# Nanobody substitutions against a Bradyrhizobium antitoxin protein

The target is the antitoxin Xre/MbcA/ParS-like toxin-binding domain-containing protein from Bradyrhizobium.

Target sequence: MTRNEYVRHSKEHALSLLKAGRAHEAVAWMMTNMRVSPSFRIPREIHAIGICAAAANDAAGVRAYIEGFV

Starting nanobody, numbered sequentially along its chain: QVQLQQSGGGLVQAGGSLRLSCAASGRTSSILITGWFRQAPGKEREFVGGIFGGGRSATYADSVRGRFTISRDDAKATVYLQMNSLKPEDTAVYYCATLQRGSGGYASGSYDIWGQGTQVTVSS

Predicted starting complex, target first:
């Protein structure tokens, strides 16, 4: 599986969790999948914003978090 | 492309309040994150807080949690930093910055567009 395919599949599943109202799980899924390699490392504050959005049931914020992975 | 214009700031006594503004123009729909940063003389730039475009929740650095609040006015494409209970240690140049959609995403590791900076000075 290519890097781009891995990211796309990870995002698709996270978005499906979000659409099912499972925002915390969507963020956790992305965090877990983006930690399998140093090549996916991003600034910690971005993960923190995503976590806060999920805690507030801010679906638009969680969607934006997921959409930012490429 | 996006341009950021900052406003607010200035001199205030300890315990006072200020509101900083970060007005975006251009392709503002491309903004994924607006973040606030600050840099005191001789110090490294530090993250203050940030918010996703389209979202309503923000996160904050521990040093400002409970005192600073980020909000957004989508009609004006403006993000605000409300700073309450200011302390002399909050003295710094404050910057807003945005991370854009489609420019390599988070993997670029940095915010793409920065405001010009505004001085906040808190006297005792």
């Amino acid at each position: 599986m290519t890097r781009n395919e891995y990211v796309r599949h990870s995002k698709e599943h996270a978005l499906s969790l979000l659409k099912a109202g499972r925002a915390h799980e969507a963020v956790a899924w992305m965090m877990t999948n983006m930690r399998v390699s140093p090549s996916f490392r991003i600034p910690r504050e971005i993960h923190a914003i995503g976590i806060c959005a999920a805690a507030a049931n801010d679906a638009a914020g969680v969607r934006a978090y997921i959409e930012g992975f490429v | 492309q996006v341009q950021l214009q900052q406003s607010g700031g200035g001199l205030v006594q300890a315990g006072g309040s200020l509101r900083l503004s970060c007005a975006a123009s251009g392709r503002t729909s491309s903004i994924l994150i607006t973040g606030w940063f600050r840099q005191a003389p001789g110090k490294e730039r530090e993250f203050v807080g940030g918010i996703f475009g389209g979202g309503r929740s923000a996160t904050y650095a521990d040093s400002v949690r409970g005192r600073f609040t980020i909000s957004r006015d989508d009609a004006k494409a403006t993000v605000y930093l409300q700073m309450n209970s200011l302390k002399p240690e909050d003295t710094a140049v404050y910057y807003c910055a945005t991370l854009q959609r489609g420019s390599g995403g988070y993997a670029s590791g940095s915010y793409d567009i920065w405001g010009q900076g505004t001085q906040v000075t808190v006297s005792s």

All structures and binding effects described here are computed predictions, and none has been measured.

## CDR2 and the flanking loops

Q: What does the binder substitution Ser57→Arg, in CDR2, do to the starting design?

A: It is predicted to be tolerated but brings no gain, so the starting design remains the parent for the next round. Arginine keeps serine's contact with target Ala53 and its backbone hydrogen bond to Asp58. It trades packing against Asp58 for target Cys52 and Ala56, apparently an even exchange.

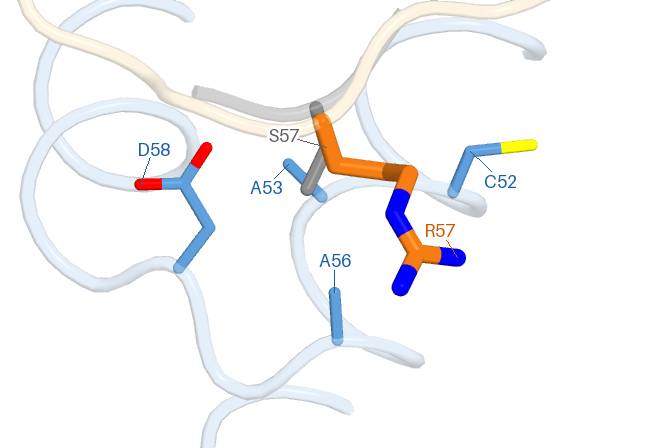
Ser57→Arg, with the old side chain gray, the new one orange, and target Cys52, Ala53, Ala56 and Asp58 blue. In every panel, a dashed line is a polar contact in that particular model; the discussion ignores those that don't recur across predictions.

Q: How does the binder fare with Leu32→Phe in CDR1 and Ala107→Leu in CDR3?

A: Predicted affinity falls, and the pair is dropped. Leu32 rested on target Ala64, while phenylalanine also reaches Ile46, Tyr65 and Gly68. Leu107 only skims the target. Binder Ser57 gains a hydrogen bond to target Asp58, but Arg56 and Tyr106 lose theirs to the target backbone at Asn57 and Ala64, respectively. These losses may outweigh the added packing, though neither substitution can be blamed alone.

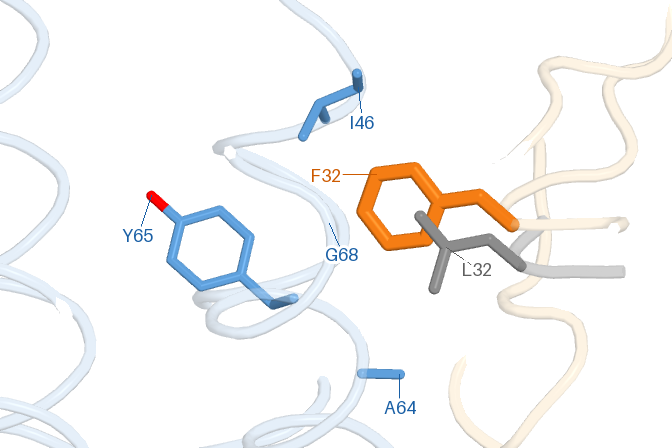
Leu32→Phe beside target Ile46, Ala64, Tyr65 and Gly68.

Q: What follows from Ile51→Leu in CDR2?

A: Predicted affinity is about unchanged, and the parent stays. Both isomers merely graze target Ile49, which may explain the indifference. Binder Arg56 gains a salt bridge to target Asp58, and Thr59 a hydrogen bond to the target's Ala48 backbone, without evident benefit.

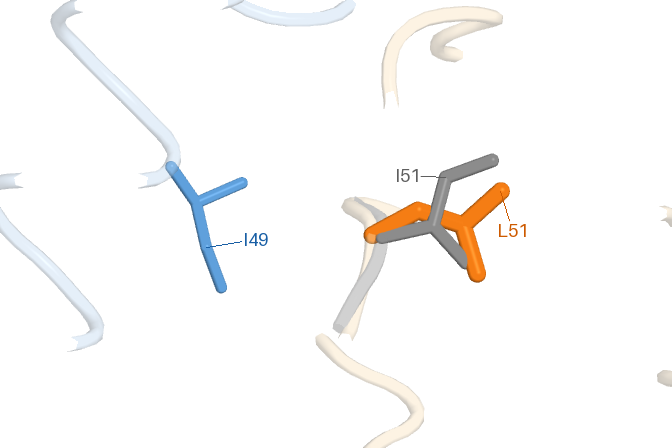
Ile51→Leu next to target Ile49.

Q: What happens with Gly54→Ser in CDR2 and Ser103→Asp in CDR3?

A: The design is predicted to bind more tightly and becomes the parent. Ser54 lightly meets target Ala60, Gly61 and Ala64, where glycine brushed only Ala60. Asp103 just reaches target Val70, where serine had no steady contact.

Elsewhere, binder Phe52 gains target Gly50, Ser57 gains target Cys52, and Leu32 shifts from target Ala64 to Gly68, while Arg56 loses its hydrogen bond to target Asn57. The loops may settle more snugly, but the credit cannot be divided between the substitutions.

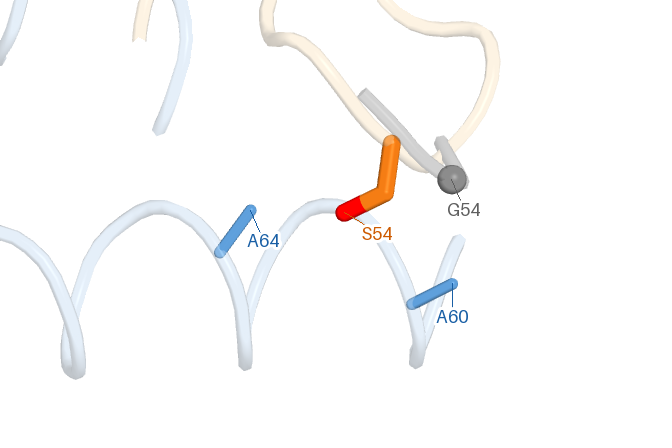
Gly54→Ser with target Ala60 and Ala64.

## CDR1 and CDR2 along the target helices

Q: On this parent, what is the effect of Ile33→Val in CDR1?

A: Predicted affinity rises, and Val33 is carried forward with Ser54 and Asp103. Isoleucine lay against target Ile46 and Ile49, whereas the shorter valine keeps only Ile46. Binder Tyr111 now rests against target Glu45, so trimming the side chain may let CDR3 sit closer.

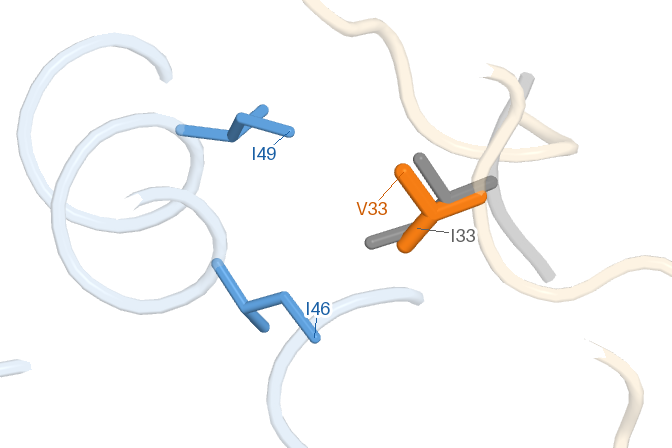
Ile33→Val beside target Ile46 and Ile49.

Q: How does Ser54→Asn in CDR2 compare with the parent?

A: The modelled interaction gets much weaker, so Ser54 stays. Asparagine still brushes target Ala60 and Ala64, but not Gly61. Binder Arg56 loses its hydrogen bond to the target's Ala56 backbone, and Ser57 swaps packing with target Cys52 for Asp58. The larger side chain probably displaces this stretch of loop.

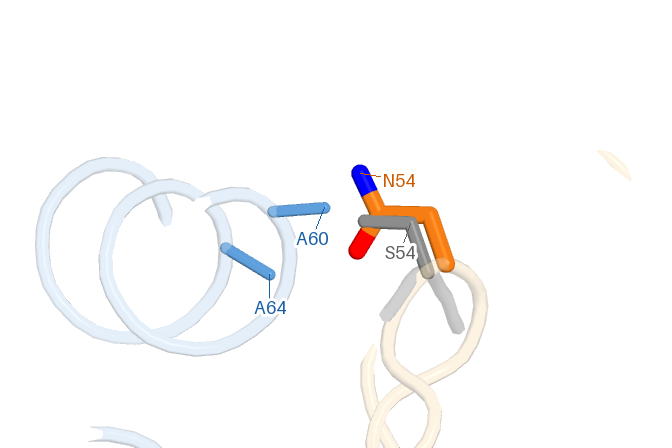
Ser54→Asn near target Ala60 and Ala64.

Q: What about Ala58→Val, further along CDR2?

A: It is expected to hurt and is not kept. Alanine lightly touches target Ile49 and Cys52, but valine reaches only Cys52, and binder Ser57 loses its packing there. A branched side chain may nudge its neighbour out of place.

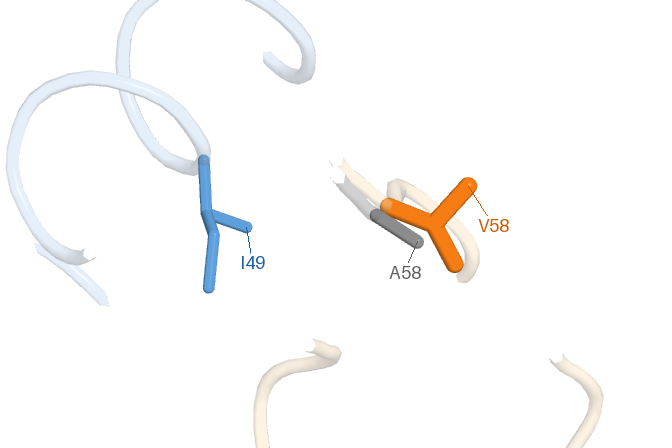
Ala58→Val alongside target Ile49.

## CDR3 and the target's C-terminal end

Q: What does Tyr106→Trp do in CDR3?

A: The modelled interaction holds about level, and the parent keeps tyrosine. Either ring nestles among target Ile42, Ile46, Tyr65, Gly68 and Phe69, with hydrogen bonds from the residue to the Tyr65 and Gly68 backbone. Tryptophan gives up the bond to target Ala64, and binder Leu32 loses its packing with Gly68. The site seems to accept either aromatic.

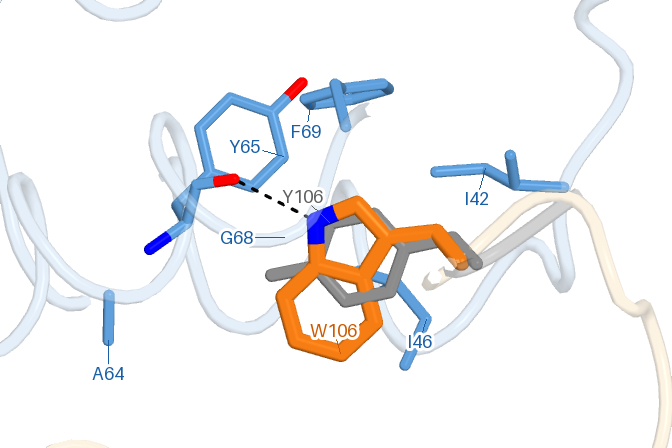
Tyr106→Trp among target Ile42, Ile46, Ala64, Tyr65, Gly68 and Phe69.

Q: What comes of pairing Leu32→Tyr in CDR1 with Leu99→Met in CDR3?

A: The pair is predicted to be tolerated, without displacing the parent. Tyr32 keeps target Gly68, adds Ile46 and Tyr65, and hydrogen-bonds to the Tyr65 backbone. Met99 presses against target Pro43 and Ile46, which leucine only grazed. However, binder Tyr106 loses its packing with Tyr65 and its bonds to target Ala64 and Tyr65, so the new contacts may simply replace old ones.

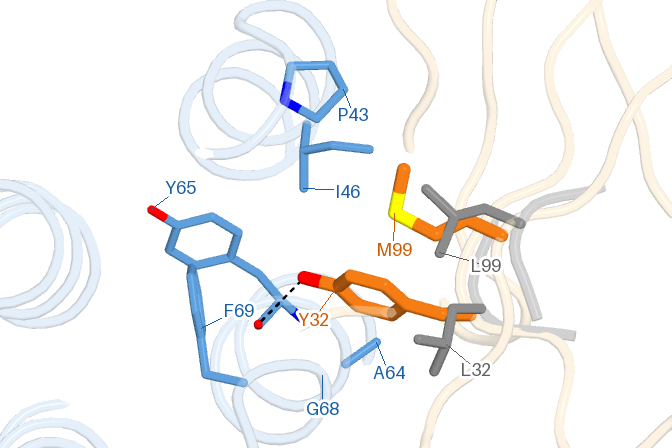
Leu32→Tyr and Leu99→Met with target Pro43, Ile46, Ala64, Tyr65, Gly68 and Phe69.

Q: How does a round with Gly104→Asp and Gly109→Leu, both in CDR3, turn out?

A: The variant is predicted to bind more weakly and is set aside. Asp104 loses glycine's faint contact with target Val70. Leu109 skims target Pro38, Ser39 and Arg41 through Pro43, where glycine brushed only Pro43. Binder Tyr106 suffers the same losses as in the previous round, now without firm replacements. One or both glycines may help shape the loop.

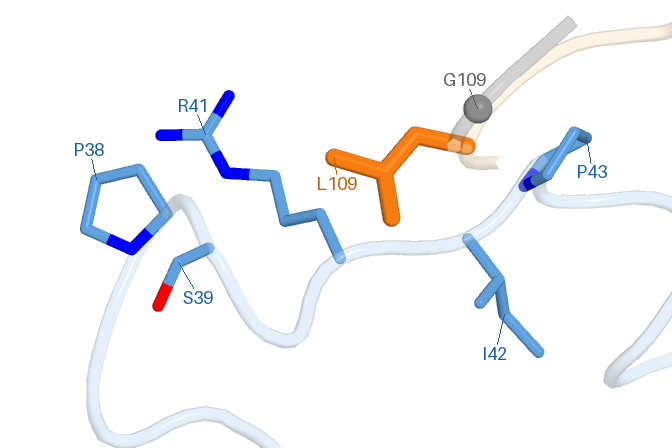
Gly109→Leu beside target Pro38, Ser39, Arg41, Ile42 and Pro43.

## The loops around target Asp58 and Gly68

Q: What results from Leu32→Ile in CDR1 with Ser57→Glu in CDR2?

A: Predicted affinity falls sharply, and neither is kept. Ile32 only grazes target Gly68, where leucine sat firmly. Glu57 moves from target Cys52 and Ala53 to Ala56 and Asp58, keeping the backbone hydrogen bond to Asp58 but losing serine's side-chain bond. Binder Arg56 loses its bond to target Ala56, although Ser54 and Thr59 gain contacts with target Ala60 and Cys52, respectively. Repulsion between Glu57 and Asp58 is plausible, but this round does not isolate it.

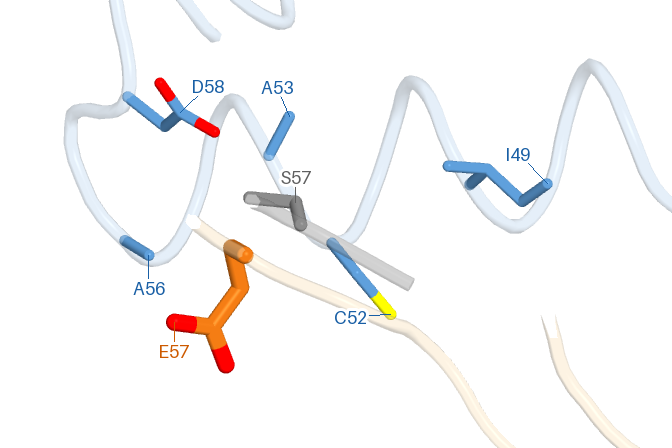
Ser57→Glu with target Ile49, Cys52, Ala53, Ala56 and Asp58.

Q: What do Gly50→Tyr and Ser54→Leu do together in CDR2?

A: They are predicted to be severely damaging, and the parent stands. Binder Gly50 lay just within reach of target Ile49, and Ser54 of target Ala60, Gly61 and Ala64. The variant cannot be placed reliably on the target, so its contacts are unknown. Crowding at either position is a reasonable guess.

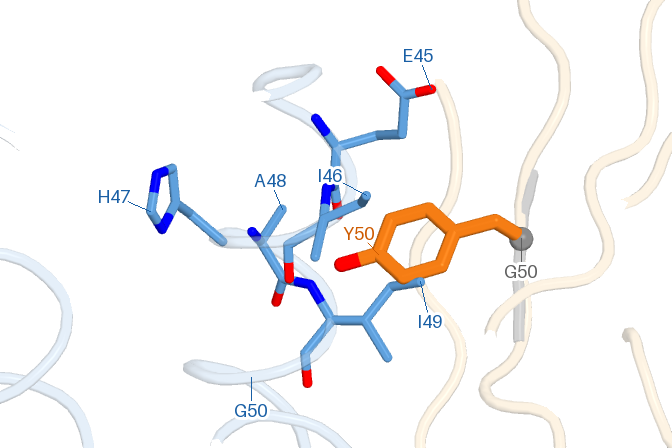
Gly50→Tyr laid onto the parent's pose, with target Glu45 through Gly50.

Q: How does Gly105→Asp in CDR3 fare?

A: The modelled interaction gets weaker, so glycine stays. Its light contacts with target Gly68 and Val70 vanish, and aspartate finds no steady partner. Neighbouring Tyr106 loses its hydrogen bonds to target Ala64 and Tyr65, and binder Ser57 its packing with target Cys52. Glycine may permit a backbone shape that positions Tyr106.

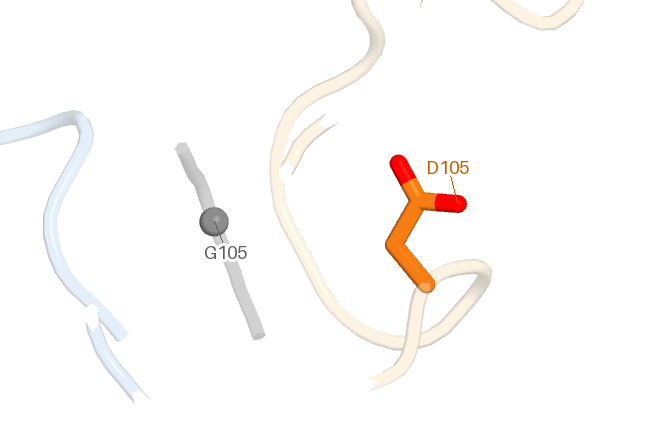
Gly105→Asp, with the parent laid onto the new pose and no target residue near enough to draw.

## CDR2 around target Ile49 and Gly61

Q: What is the effect of Phe52→Glu in CDR2?

A: The variant is predicted to bind far more weakly and is discarded. Phenylalanine lies against target Ile46, Ile49, Gly50, Gly61, Ala64 and Tyr65, whereas glutamate yields no trustworthy model of the complex. A charged carboxylate probably cannot replace a ring on this nonpolar surface.

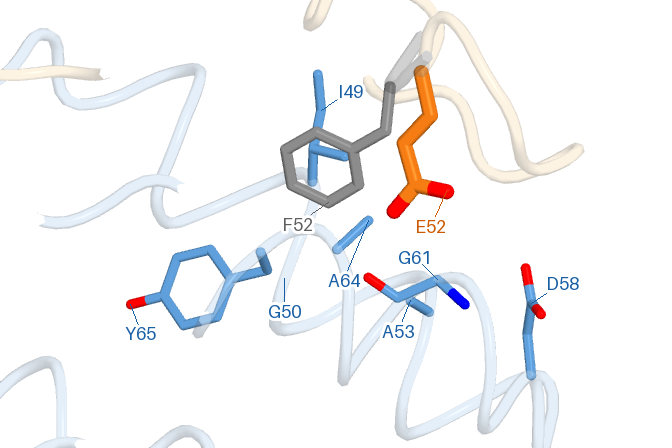
Phe52→Glu amid target Ile49, Gly50, Gly61, Ala64 and Tyr65.

Q: And Phe52→Asn in CDR2, combined with Gly109→Ala in CDR3?

A: Predicted affinity falls steeply, leaving the parent in place. No dependable binding arrangement emerges. Losing the ring is the likelier cause, given the previous round and Gly109's slight contact with target Pro43, but Ala109 is not tested alone.

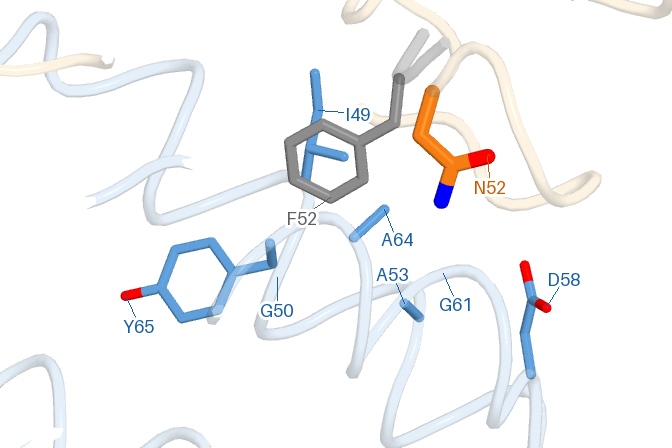
Phe52→Asn amid target Ile49, Gly50, Gly61, Ala64 and Tyr65.

Q: What happens with Gly55→His in CDR2?

A: It is expected to hurt greatly and is not adopted. Glycine lightly touches target Asp58, Ala60 and Gly61, while the histidine variant's position on the target is uncertain. There may be no room for a ring, or the loop may need glycine's backbone freedom.

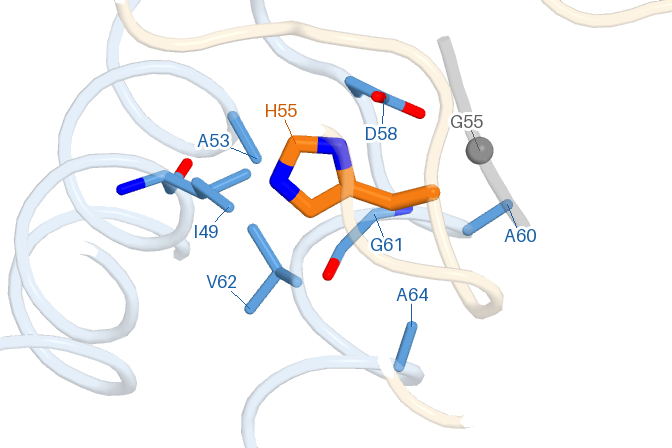
Gly55→His laid onto the parent's pose, near target Asp58, Ala60, Gly61 and Val62.

## The whole interface

The best design carries Ile33→Val, Gly54→Ser and Ser103→Asp, and is predicted to bind far more tightly than the starting nanobody, with a confidently modelled interface.

Final sequence: QVQLQQSGGGLVQAGGSLRLSCAASGRTSSILVTGWFRQAPGKEREFVGGIFGSGRSATYADSVRGRFTISRDDAKATVYLQMNSLKPEDTAVYYCATLQRGDGGYASGSYDIWGQGTQVTVSS

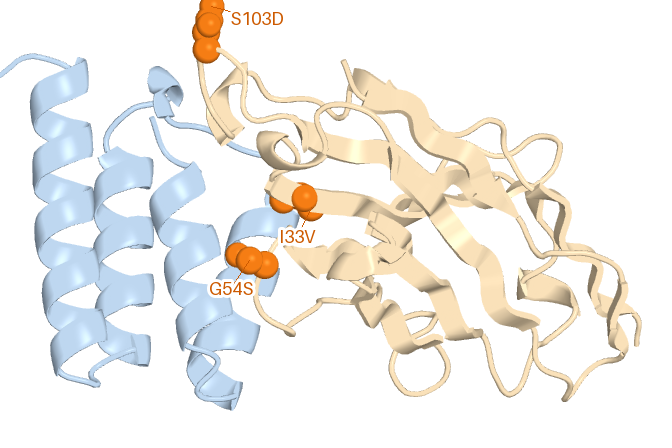
The final complex, with the target pale blue, the binder pale orange and side chains that differ from the start as orange spheres.

The predictions favor a binder with two aromatic anchors. Phe52 covers the nonpolar surface around target Ile49, Gly61 and Ala64. Tyr106, for which tryptophan is tolerated, sits among target Ile42, Ile46, Tyr65 and Phe69 and hydrogen-bonds to the backbone. In support, binder Arg56 and Ser57 hold target Asp58, Thr59 meets target Ala48 and Ile49, and Phe47 and Tyr111 meet target Glu45.

Around these anchors, the predictions favor small side chains: valine at binder position 33, alanine at 58, glycine at 55 and 105, and serine at 54, whose gain over glycine is seen only alongside Asp103. They disfavor polar replacements for Phe52 and larger residues at 54, 55 and 58. On the weaker evidence of paired substitutions, they also disfavor acids at 57 and 104 and bulk at 50 and 109. Added contacts bring no predicted gain in the rounds where Tyr106 gives up its own.